# Nanobody variants against a Streptomyces peptidoglycan-binding protein

Target sequence, possibly a single domain of the protein: MALVLAAGAPILLDVGTAQAATPTCNTSVSYTTVHGSSTTIPAANRNVSCLLARGNSGNGVKALQLSLNECYGEDLARDGIFGAGTQAALRRAQSQEGQAADGVYGPRTRDALHWRVAGFACDRVNGPG

Starting nanobody: EVQLVESGGGVVQPGRSLRLSCAASGFTIDTRTMHWVRQAPGKGLEWIGNIGIDGETAYNPSLKSLVTISRDDSTNTLYLQMNSLRAEDTAIYYCARAWMRGIEPRFDYWGKGTLVTVSS

Computed backbone of the complex, before any changes:
């Protein structure tokens, strides 16, 4: 059953569905860094193409806070709450990595940040592209 | 305010064991990797080892058989156990907190140090 919404001719109103709904990173997953180590990054289920911003909470925020502390010298509580302190820390890290310092975590920030690796190191991840 | 305060140093005879403590305040020690570092008289700093947030440890290979790092999260305290002490272990022992600039560690807070003298 097709729903036709255009007057005079059937035209699909939604011709581009890619990127329409980038999910919130409400969880975290293990992920491989560029040098083959393991880290933990924000995810929506297993999808690492996700967003975090002020007001979000959960294990995704906790993973971000951990790496901001260990790789950028921040003093965030690992409470899993994306508050003003987490936003300010993220802006500083974005600026240091040459990104727009908007305080919003997304795939571009994911790929620009260094992530904490066991053994006291920090490394970038290869994103899905 | 972050503070680190070492205790437990003193004069000990060779062959004995000693446990040093590092009391942390202003942060929770399971949120950051913590380190022990020492400085013998007239020498540079020597890294002893660390303990990560999940309890994983790494040690200076030359000291690995002689030292153990642990922590008690309920008291926010880091420990260094040293066994079979020798005169060459005489040093000021520091606990320190760090973060990584790329692959380069940056120690952002240090304790005052506690002196251990191993003397017969």
């Amino acid at each position: 059953m097709a729903l036709v919404l255009a007057a005079g001719a059937p035209i699909l109103l939604d011709v581009g569905t890619a990127q329409a709904a980038t999910p919130t990173c409400n969880t975290s997953v293990s992920y491989t860094t560029v040098h083959g180590s393991s880290t933990t990054i924000p995810a929506a289920n297993r999808n690492v193409s996700c967003l975090l911003a002020r007001g979000n909470s959960g294990n995704g925020v906790k993973a971000l806070q951990l790496s901001l502390n260990e790789c950028y010298g921040e003093d965030l509580a690992r409470d899993g709450i994306f508050g003003a302190g987490t936003q300010a820390a993220l802006r500083r890290a974005q600026s240091q990595e040459g990104q727009a310092a908007d305080g919003v975590y997304g795939p571009r920030t994911r790929d620009a940040l260094h992530w904490r690796v066991a053994g006291f190191a920090c490394d970038r991840v290869n994103g899905p592209g | 305010e972050v503070q680190l305060v070492e205790s437990g140093g003193g004069v000990v005879q060779p062959g004995r064991s000693l446990r040093l403590s590092c009391a942390a305040s202003g942060f929770t020690i399971d949120t950051r990797t913590m380190h022990w570092v020492r400085q013998a008289p007239g020498k540079g700093l020597e890294w002893i080892g660390n303990i990560g947030i999940d309890g994983e440890t790494a040690y200076n290979p030359s000291l690995k058989s002689l030292v153990t790092i642990s922590r008690d999260d309920s008291t926010n305290t880091l420990y260094l156990q040293m066994n079979s002490l020798r005169a060459e272990d005489t040093a000021i022992y520091y606990c320190a907190r760090a973060w990584m600039r790329g692959i380069e560690p940056r120690f952002d807070y240090w304790g005052k140090g506690t002196l251990v003298t191993v003397s017969s």

The site on this peptidoglycan-binding protein spanned two stretches of chain. One ran from helical Leu66 and Asn69 to Tyr72 into a loop carrying Gly73, Glu74, Asp75, Leu76 and Arg78. The other supplied the strand residues Arg116, Ala121 and Cys122, with Phe120 in a loop between them.

All structures and binding outcomes here came from computational prediction, and none was measured. Each candidate was a swap made in the parent, meaning the best design up to that point. Numbering is sequential along each chain and follows no antibody scheme.

## CDR1

Upon the CDR1 swap Thr33→Val, the complex was predicted to form less readily. Valine keeps threonine's branched shape but has a methyl in place of the hydroxyl, so the hydroxyl may have mattered. Neither design could be placed reliably on the target, leaving no contacts to check this against.

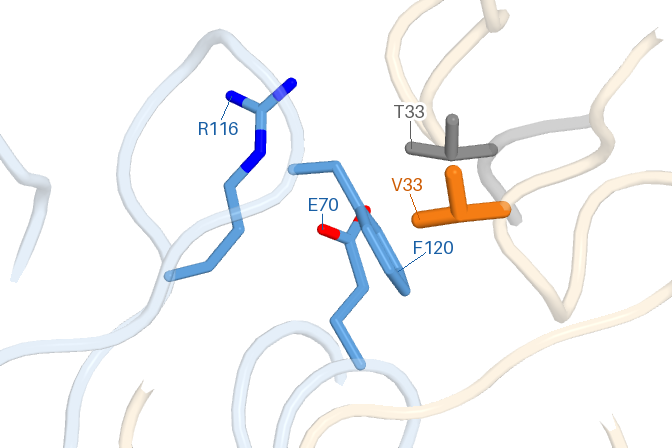
Thr33→Val near target Glu70, Arg116 and Phe120, with the old side chain gray, the new one orange and target residues blue. Throughout, dashed lines are the polar contacts of just the one model drawn; the text goes by what most predictions agree on, which may be fewer bonds.

With Thr31→Lys, also in CDR1, predicted binding went down. A short polar side chain became long and positive, but the binding mode was again uncertain and offered no explanation. The starting design remained the parent.

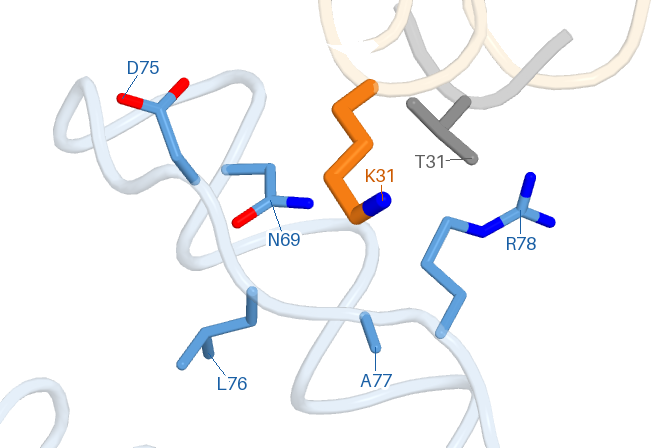
Thr31→Lys near target Asn69, Asp75 and Arg78.

For His35→Phe, at the end of CDR1, the computed call was that binding was sharply up, and this candidate became the parent. The nanobody now had a defined pose, yet its Phe35 made no consistent contact with the target. The benefit was presumably indirect, perhaps from a nonpolar ring giving better support to the binding loops.

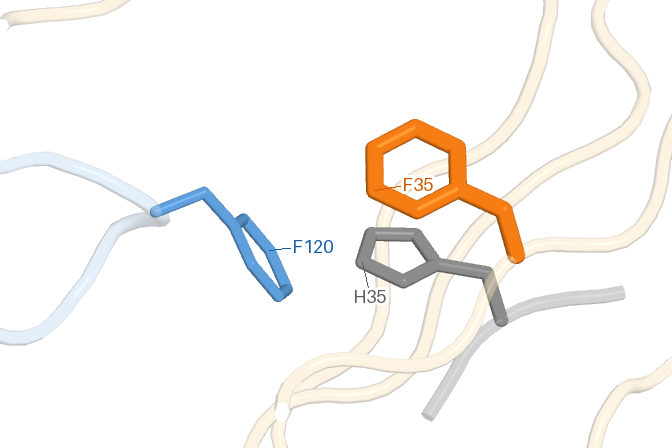
His35→Phe with target Phe120.

## CDR2 against the helix

Ile53→Leu, in CDR2, was likely beneficial for binding in the prediction, and it was carried forward. Isoleucine had lain against target Leu66 and Arg116. Leucine kept Leu66, leaned on Arg78 instead of Arg116, and hydrogen-bonded to Arg78 through its backbone. Binder Arg32 moved its hydrogen bond from the backbone of target Glu74 to that of Gly73, and binder Met100 settled against target Glu70. With size unchanged, the different branching probably gave the better fit.

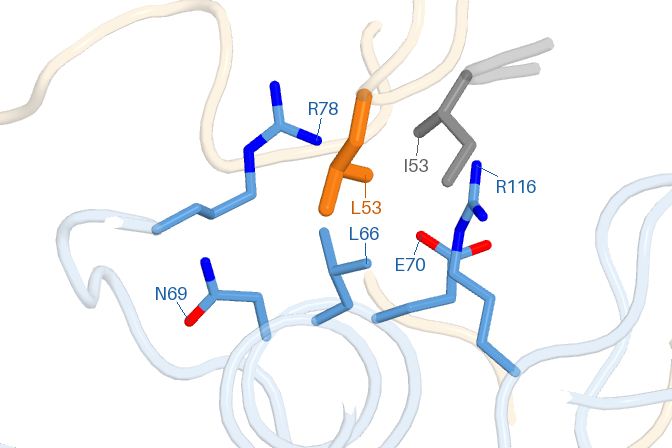
Ile53→Leu among target Leu66, Glu70, Arg78 and Arg116.

## Around the end of the helix

Upon Phe27→Arg in CDR1, the modelled complex formed less readily. Phenylalanine had only grazed target Asp75, and arginine rested against it without forming a salt bridge. Binder Arg32 and Thr33 gained hydrogen bonds, but binder Asp30 and Asp54 lost their respective salt bridges to target Arg78 and Arg116, and binder Met100 lost its packing against target Glu70. The rearrangement apparently cost more than it returned.

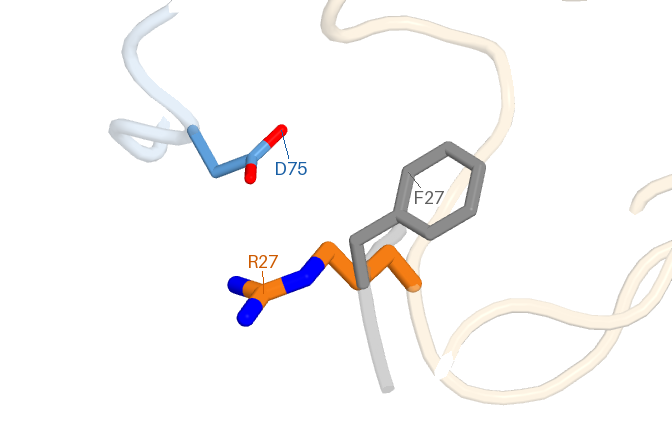
Phe27→Arg beside target Asp75.

With Trp99→Ala in CDR3, predicted binding fell steeply. The indole had covered target Cys71, Tyr72 and Gly73, where the helix gives way to the loop. With only a methyl left, the nanobody could no longer be placed with confidence, suggesting that the ring was an anchor.

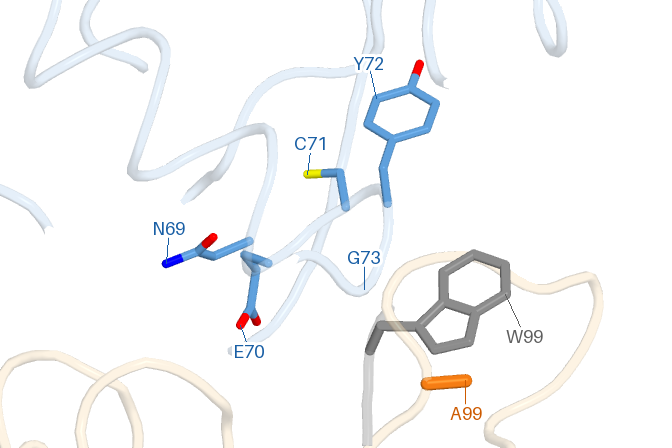
Trp99→Ala, laid onto the parent's pose, with target Asn69 through Gly73.

## CDR2 and the target's arginines

The computed call for Asp54→Glu in CDR2 was that binding was up, and the swap joined the parent. Aspartate had formed salt bridges with target Arg78 and Arg116, whereas glutamate paired with Arg116 alone. The extra methylene may have allowed a more relaxed geometry, though the contacts alone did not explain the gain.

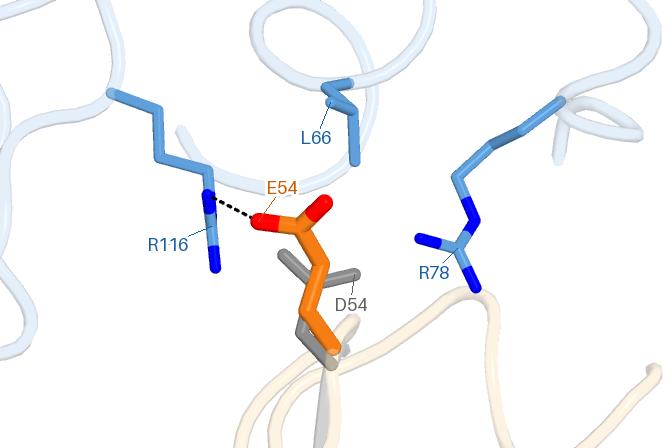
Asp54→Glu with target Leu66, Arg78 and Arg116.

## CDR1 beside target Asn69

Thr31→Gly was predicted to be detrimental relative to the parent. Threonine had rested on target Asp75 while its backbone hydrogen-bonded to Asn69, but glycine merely brushed target Glu70 and Arg78. Binder Arg32 left target Gly73 for Asn69 and Glu74, and binder Asp30 lost its backbone bond to target Arg78. Removing the side chain probably loosened this part of CDR1.

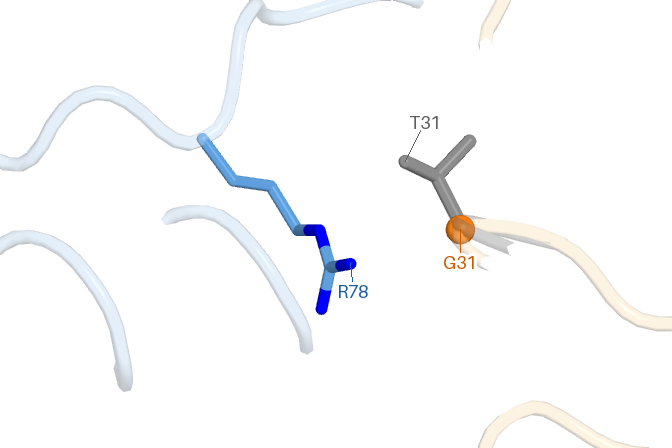
Thr31→Gly near target Arg78, with the parent laid onto the candidate's pose.

Upon Thr31→Ser, the complex was expected to form less readily. Serine kept the backbone bond to target Asn69 but lost the packing on Asp75, while binder Arg32 added a bond to the backbone of target Glu74. Since serine retains the hydroxyl, threonine's methyl looked like the useful part, and Thr31 stayed.

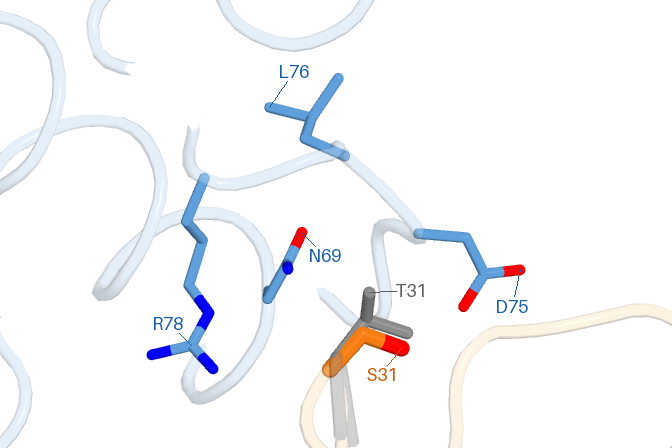
Thr31→Ser with target Asn69, Asp75, Leu76 and Arg78.

## CDR3 along the strand

With Gly102→Phe in CDR3, predicted binding stayed about where it was. Both residues made a main-chain hydrogen bond to the backbone of target Cys122, an interaction that needs no particular side chain. The ring added no steady contact, and binder Trp99 lost its packing against target Tyr72. The parent kept glycine.

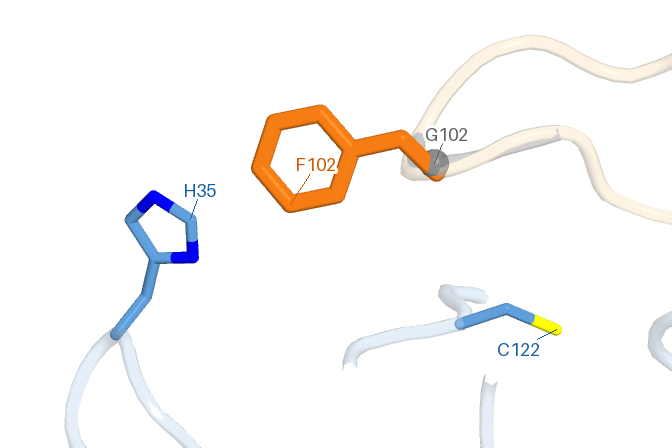
Gly102→Phe with the target's His35 and Cys122.

## The acidic loop and the helix before it

For Arg32→Ser in CDR1, the computed call was that binding was far down. Arginine had lain against target Gly73, hydrogen-bonded to its backbone and formed a salt bridge with Asp75. Serine made no lasting contact, and the bridge from binder Arg97 to target Asp75 also disappeared. This loop seemed to need arginine's reach and charge.

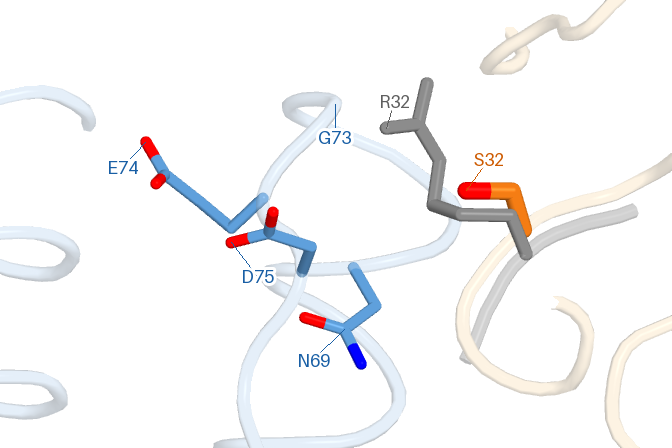
Arg32→Ser facing target Asn69, Gly73, Glu74 and Asp75.

Met100→Arg in CDR3 was predicted to be strongly detrimental. Methionine had packed against target Glu70 and Phe120. Arginine kept the main-chain bond to Glu70 and the contact with Phe120, even bonding to the latter's backbone, but no longer packed against Glu70. Target Phe120 also exchanged binder Asn50, Glu56 and Ala58 for binder Phe35 and Ala98. A charged group here probably disturbed the seating of that ring on CDR2.

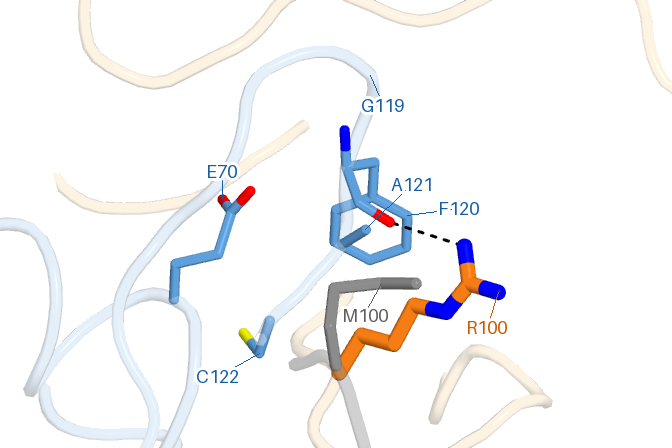
Met100→Arg with target Glu70 and Gly119 through Cys122.

Upon Trp99→Leu in CDR3, the modelled complex formed far less readily. Of the target patch from Cys71 to Gly73, leucine reached only Tyr72. Binder Thr31 traded its bond to target Asn69 for one to Asp75, and binder Arg97 lost its bridge to that aspartate. A new salt bridge from binder Arg101 to target Glu97 did not compensate. Hydrophobicity without the indole's breadth appeared insufficient.

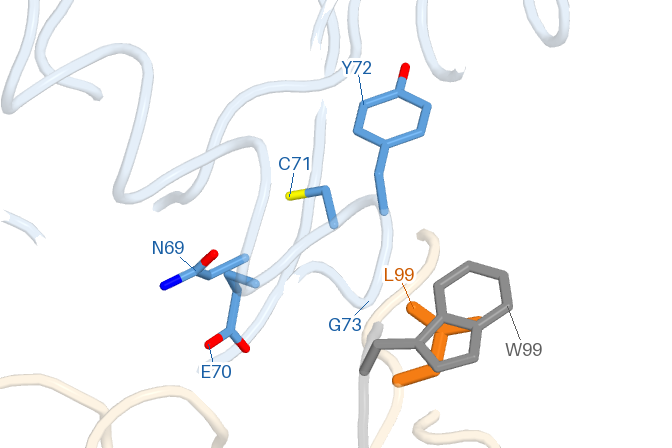
Trp99→Leu against target Asn69 through Gly73.

With Trp99→Arg, predicted binding dropped a long way. Arginine lay against target Tyr72 and Gly73 but missed Cys71, and the nanobody shifted on the target. Together with alanine and leucine, this pointed to a need for a broad, rigid ring.

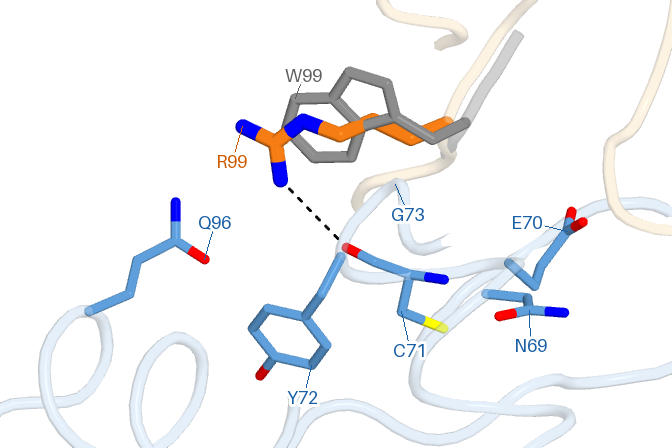
Trp99→Arg with target Asn69 through Gly73 and Gln96.

The computed call for Arg97→Gly, at the base of CDR3, was that binding was sharply down. The salt bridge to target Asp75 vanished, and glycine offered no steady contact in return. Binder Thr31 moved its hydrogen bonding from target Asn69 to Asp75, and binder Thr33 lost its bond to target Glu70. A neutral partner for Asp75 was apparently a poor substitute for a positive one.

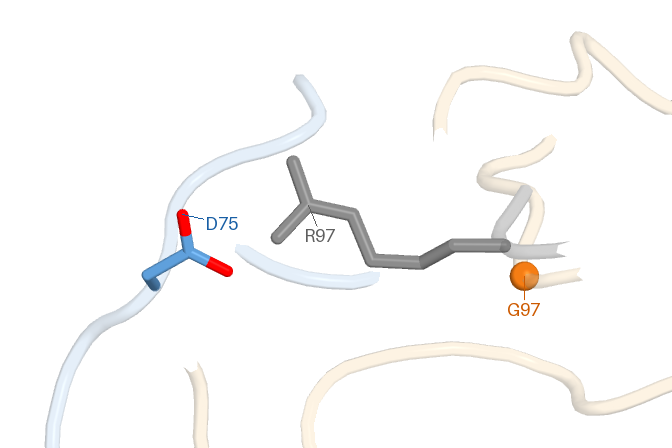
Arg97→Gly opposite target Asp75.

## Around target Arg78

Leu53→His in CDR2 was expected to be highly detrimental to binding. Histidine still touched target Leu66 and Arg78, but lacked leucine's packing on Glu70 and its backbone bond to Arg78. Binder Glu54 lost its bridge to target Arg116, and binder Thr31 let go of target Asn69 and Asp75, although binder Arg32 gained contacts. The flat, polar ring probably fitted this spot less well than an aliphatic chain.

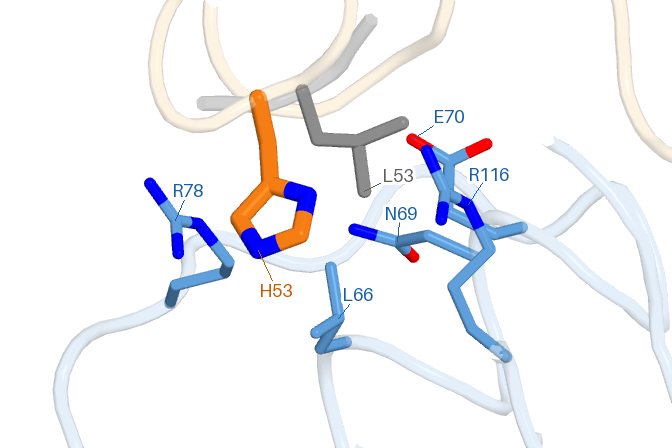
Leu53→His among target Leu66, Glu70, Arg78 and Arg116.

Upon Asp30→Asn in CDR1, the complex was predicted to form about as readily, and the parent was retained. Either residue hydrogen-bonded to target Arg78 through its own backbone, which would explain why removing the charge mattered little.

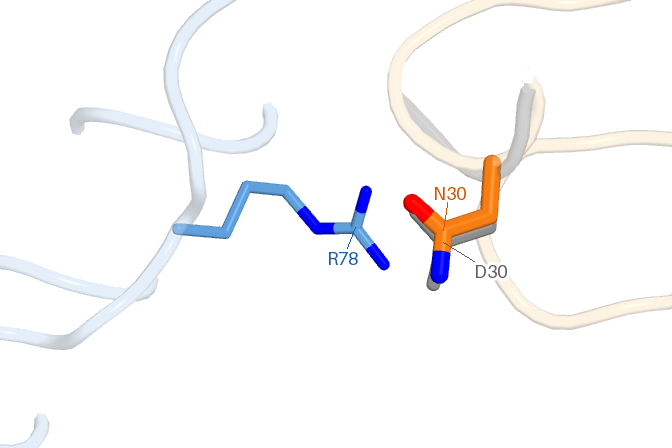
Asp30→Asn beside target Arg78.

## The whole interface

The best design carried His35→Phe/Ile53→Leu/Asp54→Glu. It had a confidently modelled interface and was predicted to bind far better than the start.

Its sequence: EVQLVESGGGVVQPGRSLRLSCAASGFTIDTRTMFWVRQAPGKGLEWIGNIGLEGETAYNPSLKSLVTISRDDSTNTLYLQMNSLRAEDTAIYYCARAWMRGIEPRFDYWGKGTLVTVSS

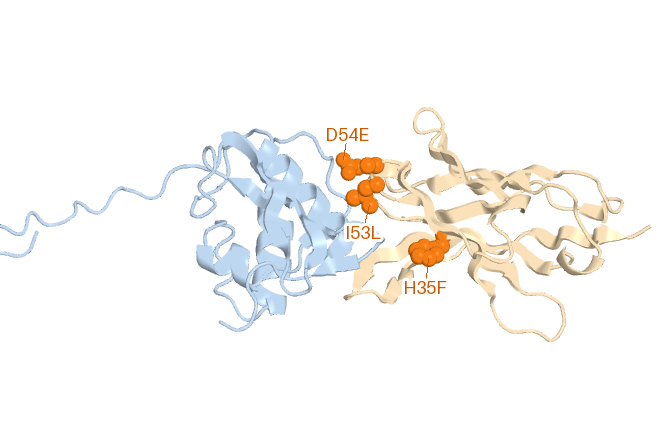
The final complex, with the target pale blue, the binder pale orange and the side chains that differ from the start as orange spheres.

The predictions favored a binder that matched the target's charges on both sides of the site: Arg32 and Arg97 against target Asp75, and Glu54, alongside the untested Glu56, against target Arg116. They also favored closely fitted nonpolar side chains, with binder Trp99 across the helix end, Met100 against target Glu70 and Phe120, and Leu53 against target Leu66, Glu70 and Arg78. In CDR1 they preferred threonine at 31 and at 33, where it hydrogen-bonded to target Glu70 in the final model, and phenylalanine at 35, apparently as indirect support.

Binder positions 30 and 102, which bonded through their backbones, each tolerated the swap tried. What the predictions argued against most strongly was shortening the arginines at 32 and 97, replacing the indole at 99, or putting histidine at 53 or arginine at 100. New positive charge at 27 or 31 was also disfavored, despite the acidic target loop nearby.